# A nanobody for putative ripening-related protein 6

Our target is putative ripening-related protein 6 from Cryptomeria japonica, possibly a single domain of it: MMMTMCTSASERRGRLTVNSFEKGGDGGGPSACDGHFHSNKEHWVALPPPTFHHNSNCFRKVKISARGKSTVATVIDECAKPCKDDIVDASESVWKALGVHPGSNDFGLMPITWHFIS

Our starting nanobody, numbered sequentially along the chain, is: QVQLQESGGGLVQAGGSLTLSCAVSGLNFSTVSSGWFRQAPGKEREFVAAITPRGSFTYYTDSVKGRFTISRDNAKNTVFLQMNSLKPEDTAVYYCAARYPRKGYTPPFEESYDYWGQGTQVTVSS

In silico complex, binder last:
């Protein structure tokens, strides 16, 4: 249901990075939200401390937009320092959904816009 | 104790090739990301290349793309930088660096790396 009285989400500018949410990957330990590892085939993001907000945004959905494409991902972890405040650190599946594959010039770091949707 | 030891530096003619190696000990190498940085005289240290623990992703600064290749051999605890088509502006001290896995963007940011080697000099003559 969509109503004209819903508050619009605040659009944020950021940078998308890539990391692993799986055990043994380059993203480190398990989720700060649930203590588990997660498949990189699902759409996950880790947020820096100001936007992760001490777990209060765990499991919320975000809409991420870049290059004329959008996708939805779930906040599942924190990217603690040295993670910059404008980072959205995403699984490989999020990158694929935005049309960016490993080996392309943009893979691993690109500008995005995003907002919470849940 | 963690140690990173670069080798393979030296003097090479422009257009030539050189392979740098970095031997890593004192940590579980297969779990760390590695990178190469360089510092030319009178300049700040700059990012060159990085590679993830399993080698799934590599990253390069624009000025070396197509000429340099980073690789790793986890059985030998070693990261390599193959440098081809070398130019005088590639002259620098090259540093190996490593970081433990964690969330967040890291490759070009020096402060994201936990351990550093002592550097090896590469000099490219014209």
């Amino acid at each position: 249901m969509m109503m004209t009285m819903c508050t619009s989400a605040s659009e944020r500018r950021g940078r998308l990075t890539v990391n692993s949410f799986e055990k043994g990957g380059d993203g480190g330990g398990p989720s700060a939200c649930d203590g588990h590892f997660h498949s990189n085939k699902e759409h996950w993001v880790a947020l820096p401390p100001p936007t992760f907000h001490h777990n209060s945004n765990c499991f919320r959905k975000v809409k991420i937009s870049a290059r004329g494409k959008s996708t939805v991902a779930t906040v599942i972890d924190e990217c603690a320092k040295p993670c910059k405040d404008d980072i959205v650190d995403a699984s490989e599946s999020v990158w694929k959904a935005l049309g960016v594959h490993p080996g392309s010039n943009d893979f691993g770091l690109m500008p995005i816009t995003w907002h919470f949707i849940s | 104790q963690v140690q990173l030891q670069e080798s393979g530096g030296g003097l090479v003619q422009a257009g030539g090739s050189l392979t740098l190696s970095c031997a890593v000990s004192g940590l579980n190498f297969s779990t760390v990301s590695s990178g190469w940085f360089r510092q030319a005289p009178g300049k700040e240290r700059e990012f060159v290349a990085a590679i993830t623990p399993r080698g799934s992703f590599t990253y390069y600064t624009d000025s070396v793309k197509g000429r340099f290749t980073i690789s790793r051999d986890n059985a030998k605890n070693t990261v390599f930088l193959q440098m081809n088509s070398l130019k005088p502006e590639d002259t620098a001290v090259y540093y190996c660096a490593a970081r433990y896995p964690r969330k967040g963007y890291t490759p070009p940011f020096e402060e994201s790396y936990d351990y550093w080697g002592q550097g090896t000099q590469v000099t490219v003559s014209s």

Every structure and binding outcome here comes from computational prediction, not from measurement.

## 1. Y59E/P101L/E111D

The predicted affinity conferred by Y59E/P101L/E111D falls far below that of the starting design, which stays our reference. In that design, Tyr59 in CDR2 grazes the target's Val18, Phe107 and Gly108. In CDR3, Pro101 rests against the target's Asp26 and Gly28, and Glu111 forms a salt bridge with its Lys84. The variant has no reliable placement on the target, so we cannot tell which replacement is responsible.

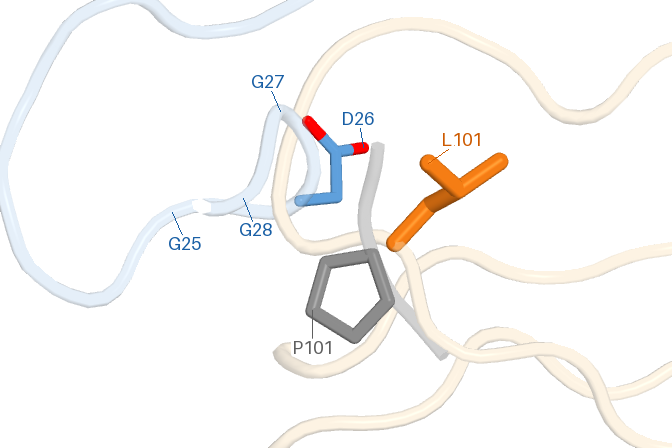
P101L laid onto the earlier pose beside the target's Gly25 to Gly28, with the old side chain gray, the new one orange and the target blue. Each close-up shows one of several predicted models, with close polar atoms joined by dashes; a bond that most other predictions lack is treated as absent in the text.

## 2. P53A

With P53A, the binder is expected to bind more tightly, and this becomes the reference. Pro53 in CDR2 simply leans on the target's Asp26, whereas Ala53 makes a backbone hydrogen bond to it. Proline lacks an amide hydrogen, so restoring that donor is a plausible explanation. The binder's Thr52 also gains a hydrogen bond to Asp26, and its Arg54 settles against the target's Gly24.

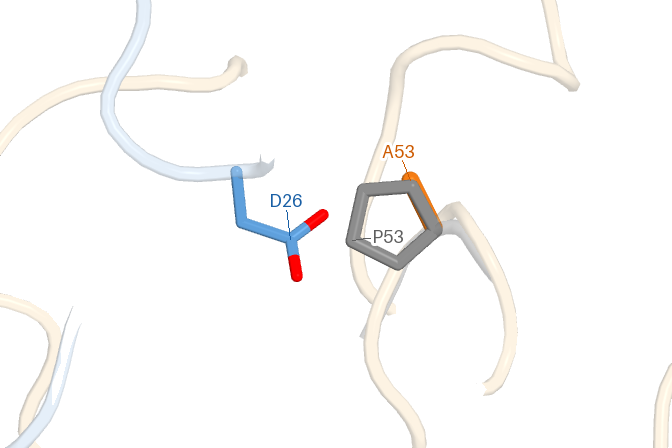
P53A beside the target's Asp26.

## 3. S33N/Y105W/P108R

The predicted effect of S33N/Y105W/P108R is about neutral, so we keep the reference. In CDR1, Asn33 hydrogen-bonds to the target's Asp26, which serine only brushes. In CDR3, Trp105 gains a backbone hydrogen bond to the target's Asn19, while Arg108 gives up proline's contact with the target's Leu109. Meanwhile, the binder's Thr52 and Ala53 lose their bonds to Asp26, so gains and losses may cancel.

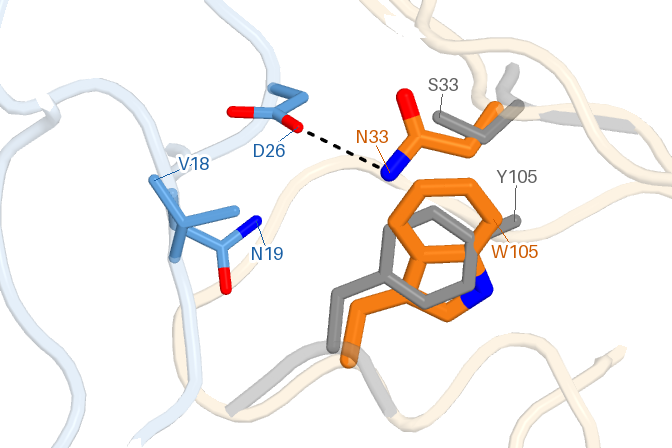
Y105W and S33N with the target's Val18, Asn19 and Asp26.

## 4. P108A

P108A seems to matter little for predicted binding, and the reference stands. Pro108 lies against the target's Leu109, while alanine finds no lasting partner. That hydrophobic contact is apparently dispensable, as is the one between the binder's Arg54 and the target's Gly24, which also disappears.

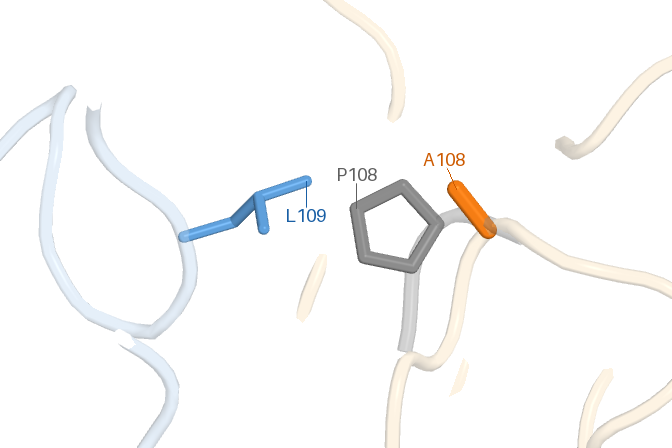
P108A near the target's Leu109.

## 5. F57Y/P108R

The computed affinity with F57Y/P108R exceeds that of the reference, and we carry both replacements forward. Phe57 in CDR2 sits against the target's Glu92, Pro102 and Phe107. Tyrosine keeps the ring against Pro102 and Phe107, reaches Val18 and hydrogen-bonds to Glu92. A ring tipped with a hydroxyl suits a hydrophobic patch with an acid at its edge. Arg108 retains proline's contact with the target's Leu109, so Tyr57 is the likelier contributor, although this step does not separate them.

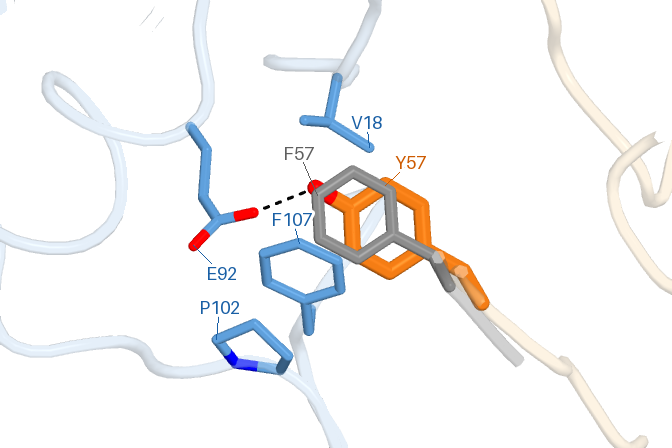
F57Y among the target's Val18, Glu92, Pro102 and Phe107.

## 6. Y57T/F109W

With Y57T/F109W, we expect weaker binding, and we keep the reference. Thr57 holds none of tyrosine's contacts. In CDR3, Trp109 extends phenylalanine's contact with the target's Arg15 to Lys84 and Ile87, but the binder's Lys103 loses hydrogen bonds to the target's Ser20 and Gly27. Either the missing ring at 57 or a disturbed CDR3 could outweigh the added surface.

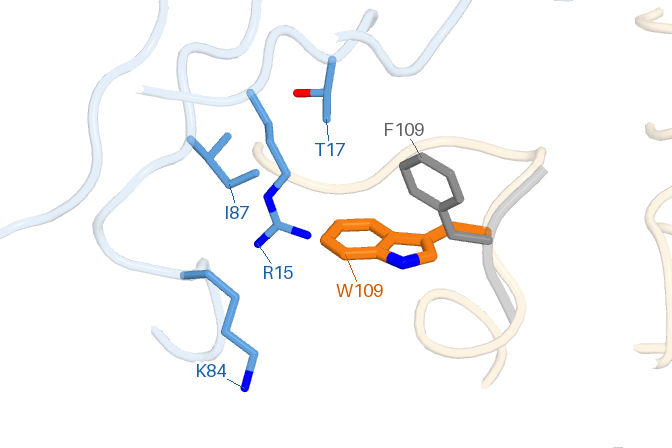
F109W, with the old binder laid onto the new pose, near the target's Arg15, Thr17, Lys84 and Ile87.

## 7. A53I/R54N/R102D

A53I/R54N/R102D comes out as unfavorable for predicted binding and is set aside. Ile53 makes closer contact with the target's Asp26, including a backbone hydrogen bond, but Asn54 loses arginine's bond to the backbone of the target's Gly24. In CDR3, Asp102 preserves arginine's backbone bonds to the target's Asn19 and Asp26. It also brings negative charge near Asp26, which may be costly, though the replacements are not separated here.

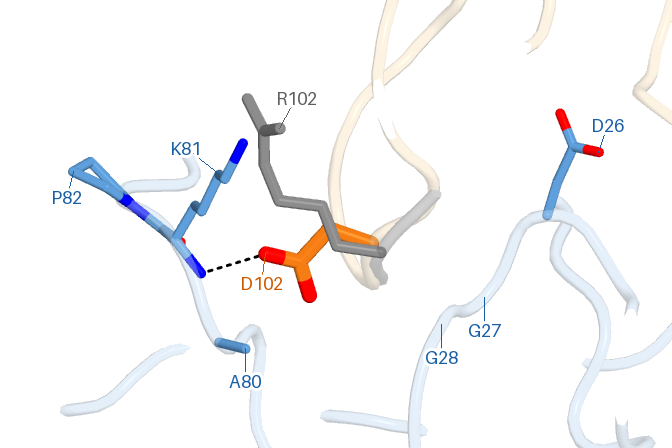
R102D with the target's Asp26 to Gly28 and Ala80 to Pro82.

## 8. Y59G/R102G/G104N

Y59G/R102G/G104N seems to hurt predicted binding badly, so the reference stays. In the reference, Tyr59 makes only light contact, but the backbone of Arg102 bonds to the target's Asn19 and Asp26, and that of Gly104 to its Asp89. The variant cannot be placed with confidence. Moving glycines around could change the shape of CDR3, but we have no dependable contacts to check that against.

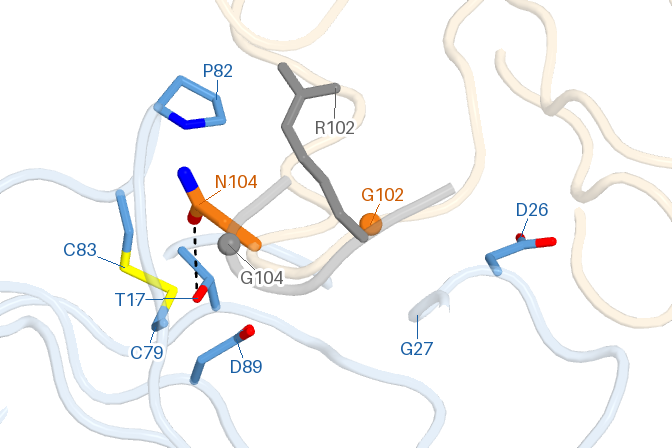
G104N and R102G with the target's Thr17, Asp26, Gly27, Cys79, Pro82, Cys83 and Asp89.

## 9. Y105W

The modelled affinity conferred by Y105W alone trails that of the reference, which we retain. Both rings merely skim the target's Thr17 and Asn19, so the larger one adds nothing visible. The binder's Lys103 does lose its contact with Asn19, perhaps because the loop shifts. Since this replacement is also part of neutral step 3, its cost may depend on its surroundings.

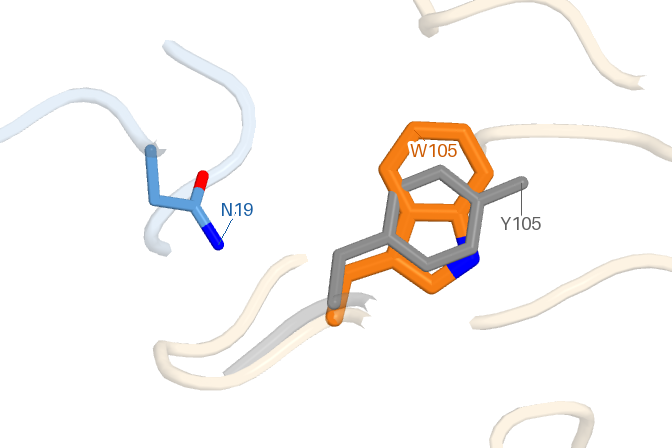
Y105W beside the target's Asn19.

## 10. R102V

With R102V, the binder is expected to bind far less tightly, and we drop the replacement. Valine keeps the backbone bonds to the target's Asn19 and Asp26. Elsewhere, the binder's Tyr57 leaves the target's Val18, and its Lys103 trades a bond to the target's Ser20 for one to Gly29. These shifts hardly explain so large a loss. Arginine's length or positive charge may support the loop in ways that direct contacts do not reveal.

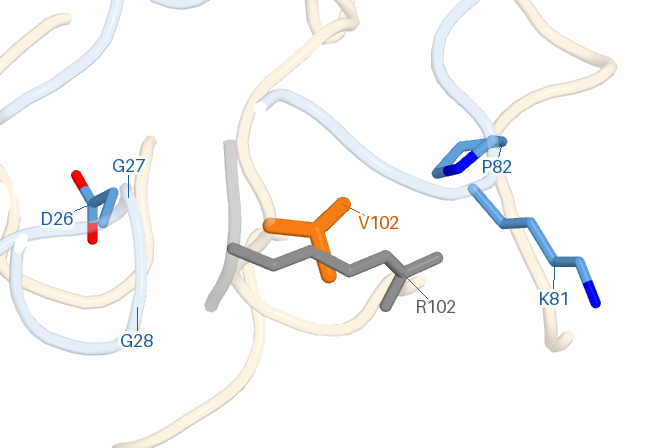
R102V with the target's Asp26 to Gly28, Lys81 and Pro82.

## 11. R54A/P101A/E111D

For R54A/P101A/E111D, the predicted effect is favorable, and all three enter the reference. Ala54 gives up arginine's bond to the target's Gly24, lies against Gly25 and makes a backbone hydrogen bond to Asp26. The binder's Thr52 and Ser56 now bond to Asp26 too. Ala101 keeps proline's contact with that aspartate, and Asp111 keeps the salt bridge to the target's Lys84. We might infer that CDR2 closes more snugly around Asp26, but no single replacement can claim the gain.

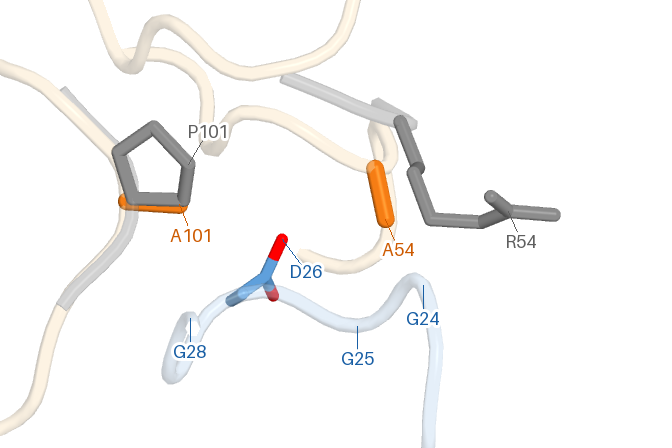
P101A and R54A with the target's Gly24, Gly25, Asp26 and Gly28.

## 12. A54T/Y105W/T106S

A54T/Y105W/T106S appears to weaken predicted binding, leaving the reference unchanged. Thr54 keeps alanine's contacts and adds a hydrogen bond to the target's Asp26, while the binder's Ser56 loses its own. Trp105 and Ser106, like the residues they replace, only graze the target around Thr17. Given step 9, tryptophan is a reasonable suspect.

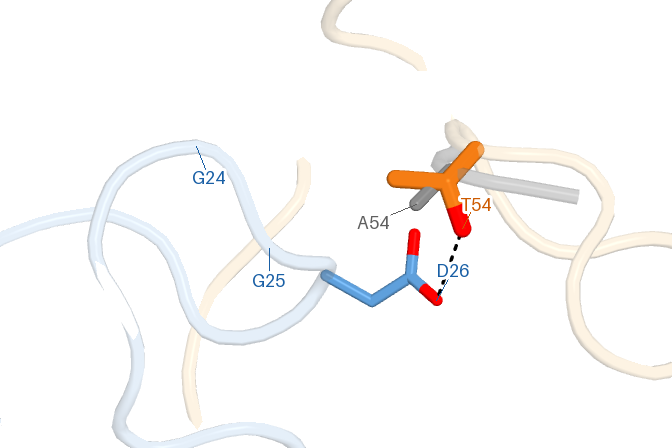
A54T beside the target's Gly24, Gly25 and Asp26.

## 13. S56Q/G104S/T106N

The predicted affinity with S56Q/G104S/T106N lies far below that of the reference, so none is kept. Gln56 loses serine's hydrogen bond to the target's Asp26. Ser104 bonds to the backbone of the target's Cys83, and glycine's bond to Asp89 is gone. Asn106 stays peripheral, while the binder's Lys103 slips off the target's Asn19. Position 104 may have little room for a side chain, although it is not tested alone.

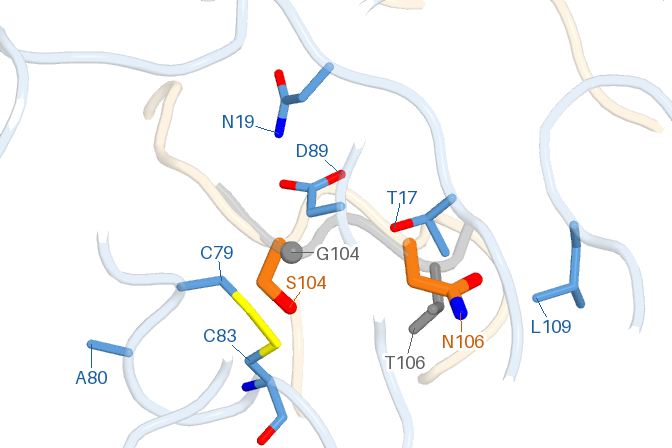
G104S and T106N with the target's Thr17, Asn19, Cys79, Cys83, Asp89 and Leu109.

## 14. A54T/S56R/T106S

With A54T/S56R/T106S, we expect binding to be about as tight, and the reference holds. Thr54 again adds a hydrogen bond to the target's Asp26, Arg56 exchanges serine's bond to Asp26 for a salt bridge with the target's Glu92, and Ser106 remains marginal. Because Thr54 and Ser106 are tolerated here, suspicion in step 12 falls further on Trp105.

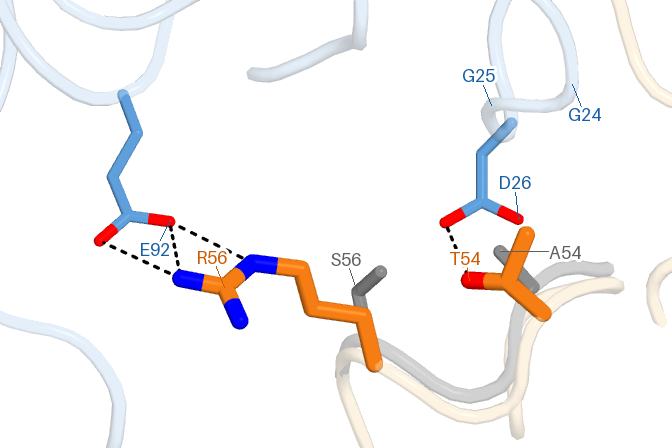
A54T and S56R with the target's Gly24, Gly25, Asp26 and Glu92.

## 15. A53H/A101N/R102A

A53H/A101N/R102A registers as strongly unfavorable for predicted binding and is discarded. His53 bonds to the backbone of the target's Asp26, in place of the bond from alanine's own backbone. Asn101 loosens its contact with Asp26, and Ala102 loses arginine's backbone bonds to Asn19 and Asp26. The binder's Lys103 also loses contacts with the target's Gly27 and Ala46. CDR3 seems to be coming unseated, consistent with a need for Arg102.

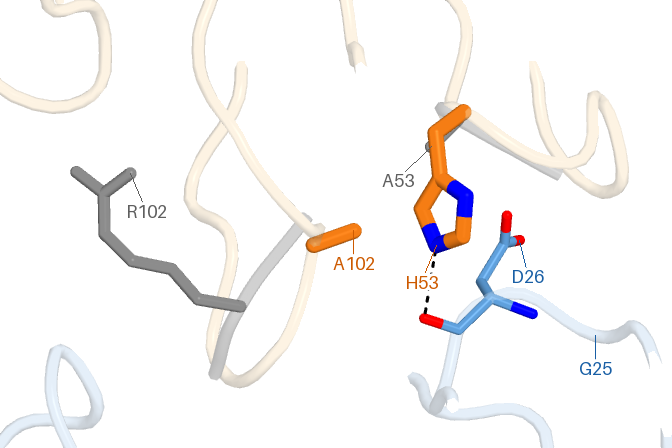
R102A and A53H, with the old binder laid onto the new pose, beside the target's Gly25 and Asp26.

## 16. Y57R/T106S/D111L

Y57R/T106S/D111L looks very damaging to predicted binding, so we stay with the reference. Arg57 forms a salt bridge with the target's Glu92 and still meets Pro102, but loses Val18 and Phe107. Leu111 cannot keep aspartate's salt bridge to the target's Lys84. Ser106 gains contacts with the target's Thr17 and Gly108, yet the binder's Thr52, Ala54 and Ser56 all lose their bonds to Asp26. The new contacts apparently cannot make up for these losses.

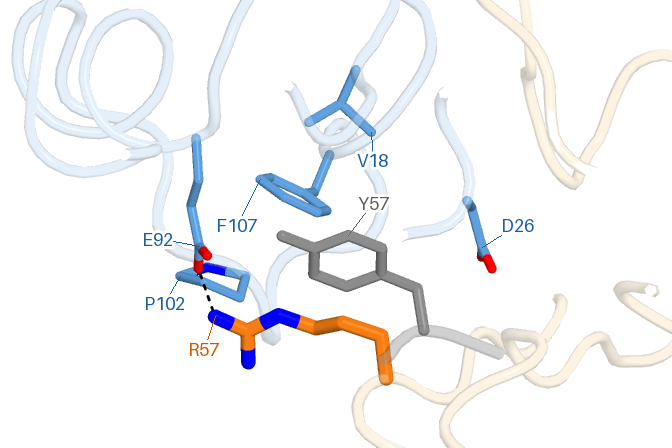
Y57R with the target's Val18, Asp26, Glu92, Pro102 and Phe107.

## 17. Y59N/A101Y

The computed affinity conferred by Y59N/A101Y trails that of the reference by a wide margin, and neither is adopted. In the reference, Tyr59 rests on the target's Phe107 and Ala101 on its Asp26. The variant yields no trustworthy complex. As in step 1, we remove the ring at 59 and add bulk at 101 together, so either could be the cause.

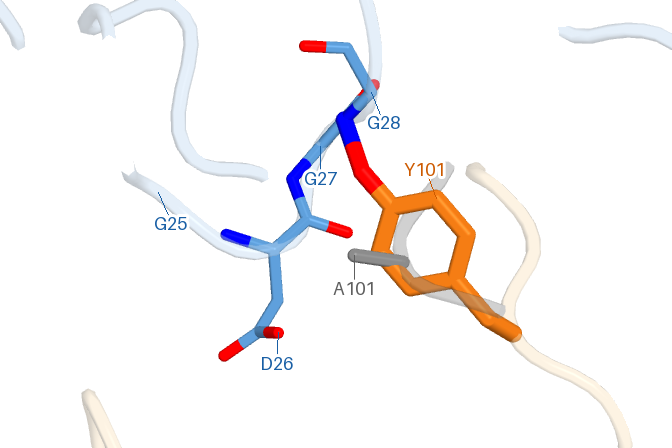
A101Y beside the target's Gly25 to Gly28.

## 18. S56R

With S56R alone, the binder is expected to bind about as tightly, and the reference remains. As in step 14, a hydrogen bond to the target's Asp26 gives way to a salt bridge with its Glu92. The two interactions seem to be a roughly even trade.

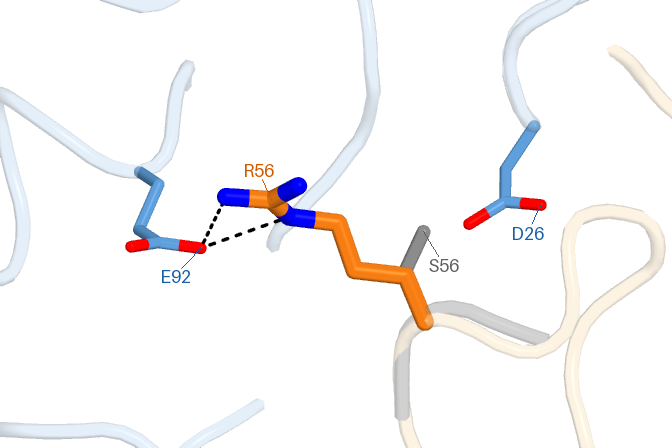
S56R with the target's Asp26 and Glu92.

## The final design

Our best design is the one from step 11, carrying P53A/R54A/F57Y/P101A/P108R/E111D. It has a confidently modelled interface and is predicted to bind far better than the starting nanobody.

Its sequence is: QVQLQESGGGLVQAGGSLTLSCAVSGLNFSTVSSGWFRQAPGKEREFVAAITAAGSYTYYTDSVKGRFTISRDNAKNTVFLQMNSLKPEDTAVYYCAARYARKGYTPRFEDSYDYWGQGTQVTVSS

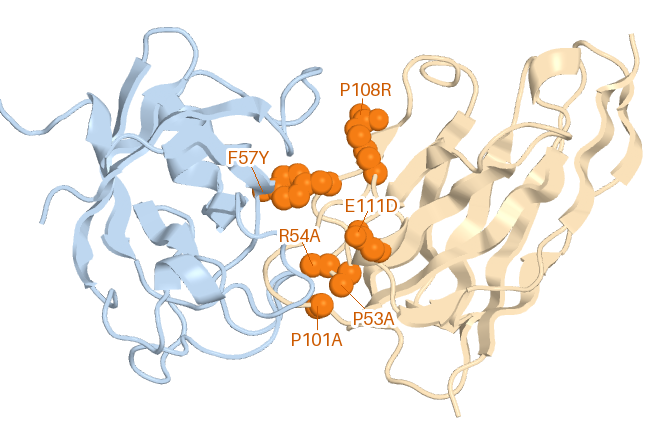
The whole final complex, with the target pale blue, the binder pale orange and side chains that differ from the start as orange spheres.

## What this target wants

The predictions favor a compact CDR2 that surrounds the target's Asp26 with hydrogen bonds, from Thr52, Ser56 and the backbones of Ala53 and Ala54. Proline at 53 is best avoided, while threonine at 54 and arginine at 56 are tolerated. They also favor an aromatic ring at 57, probably best as tyrosine, which covers the target's Val18, Pro102 and Phe107 and bonds to Glu92. Every design that replaces the neighboring Tyr59 fares far worse, though always with other replacements present.

In CDR3, the predictions favor a small residue at 101, arginine at 102 and glycine at 104, with only Arg102 tested on its own. Lys103, never replaced, lies against the target's Phe21, Ala46 and Cys79 and forms a salt bridge with Asp77. An acid at 111 pairs with the target's Lys84, while position 108 appears permissive. Tryptophan at 105 is best avoided, as are replacements that gain a local contact while loosening the hold on Asp26 or unseating Lys103.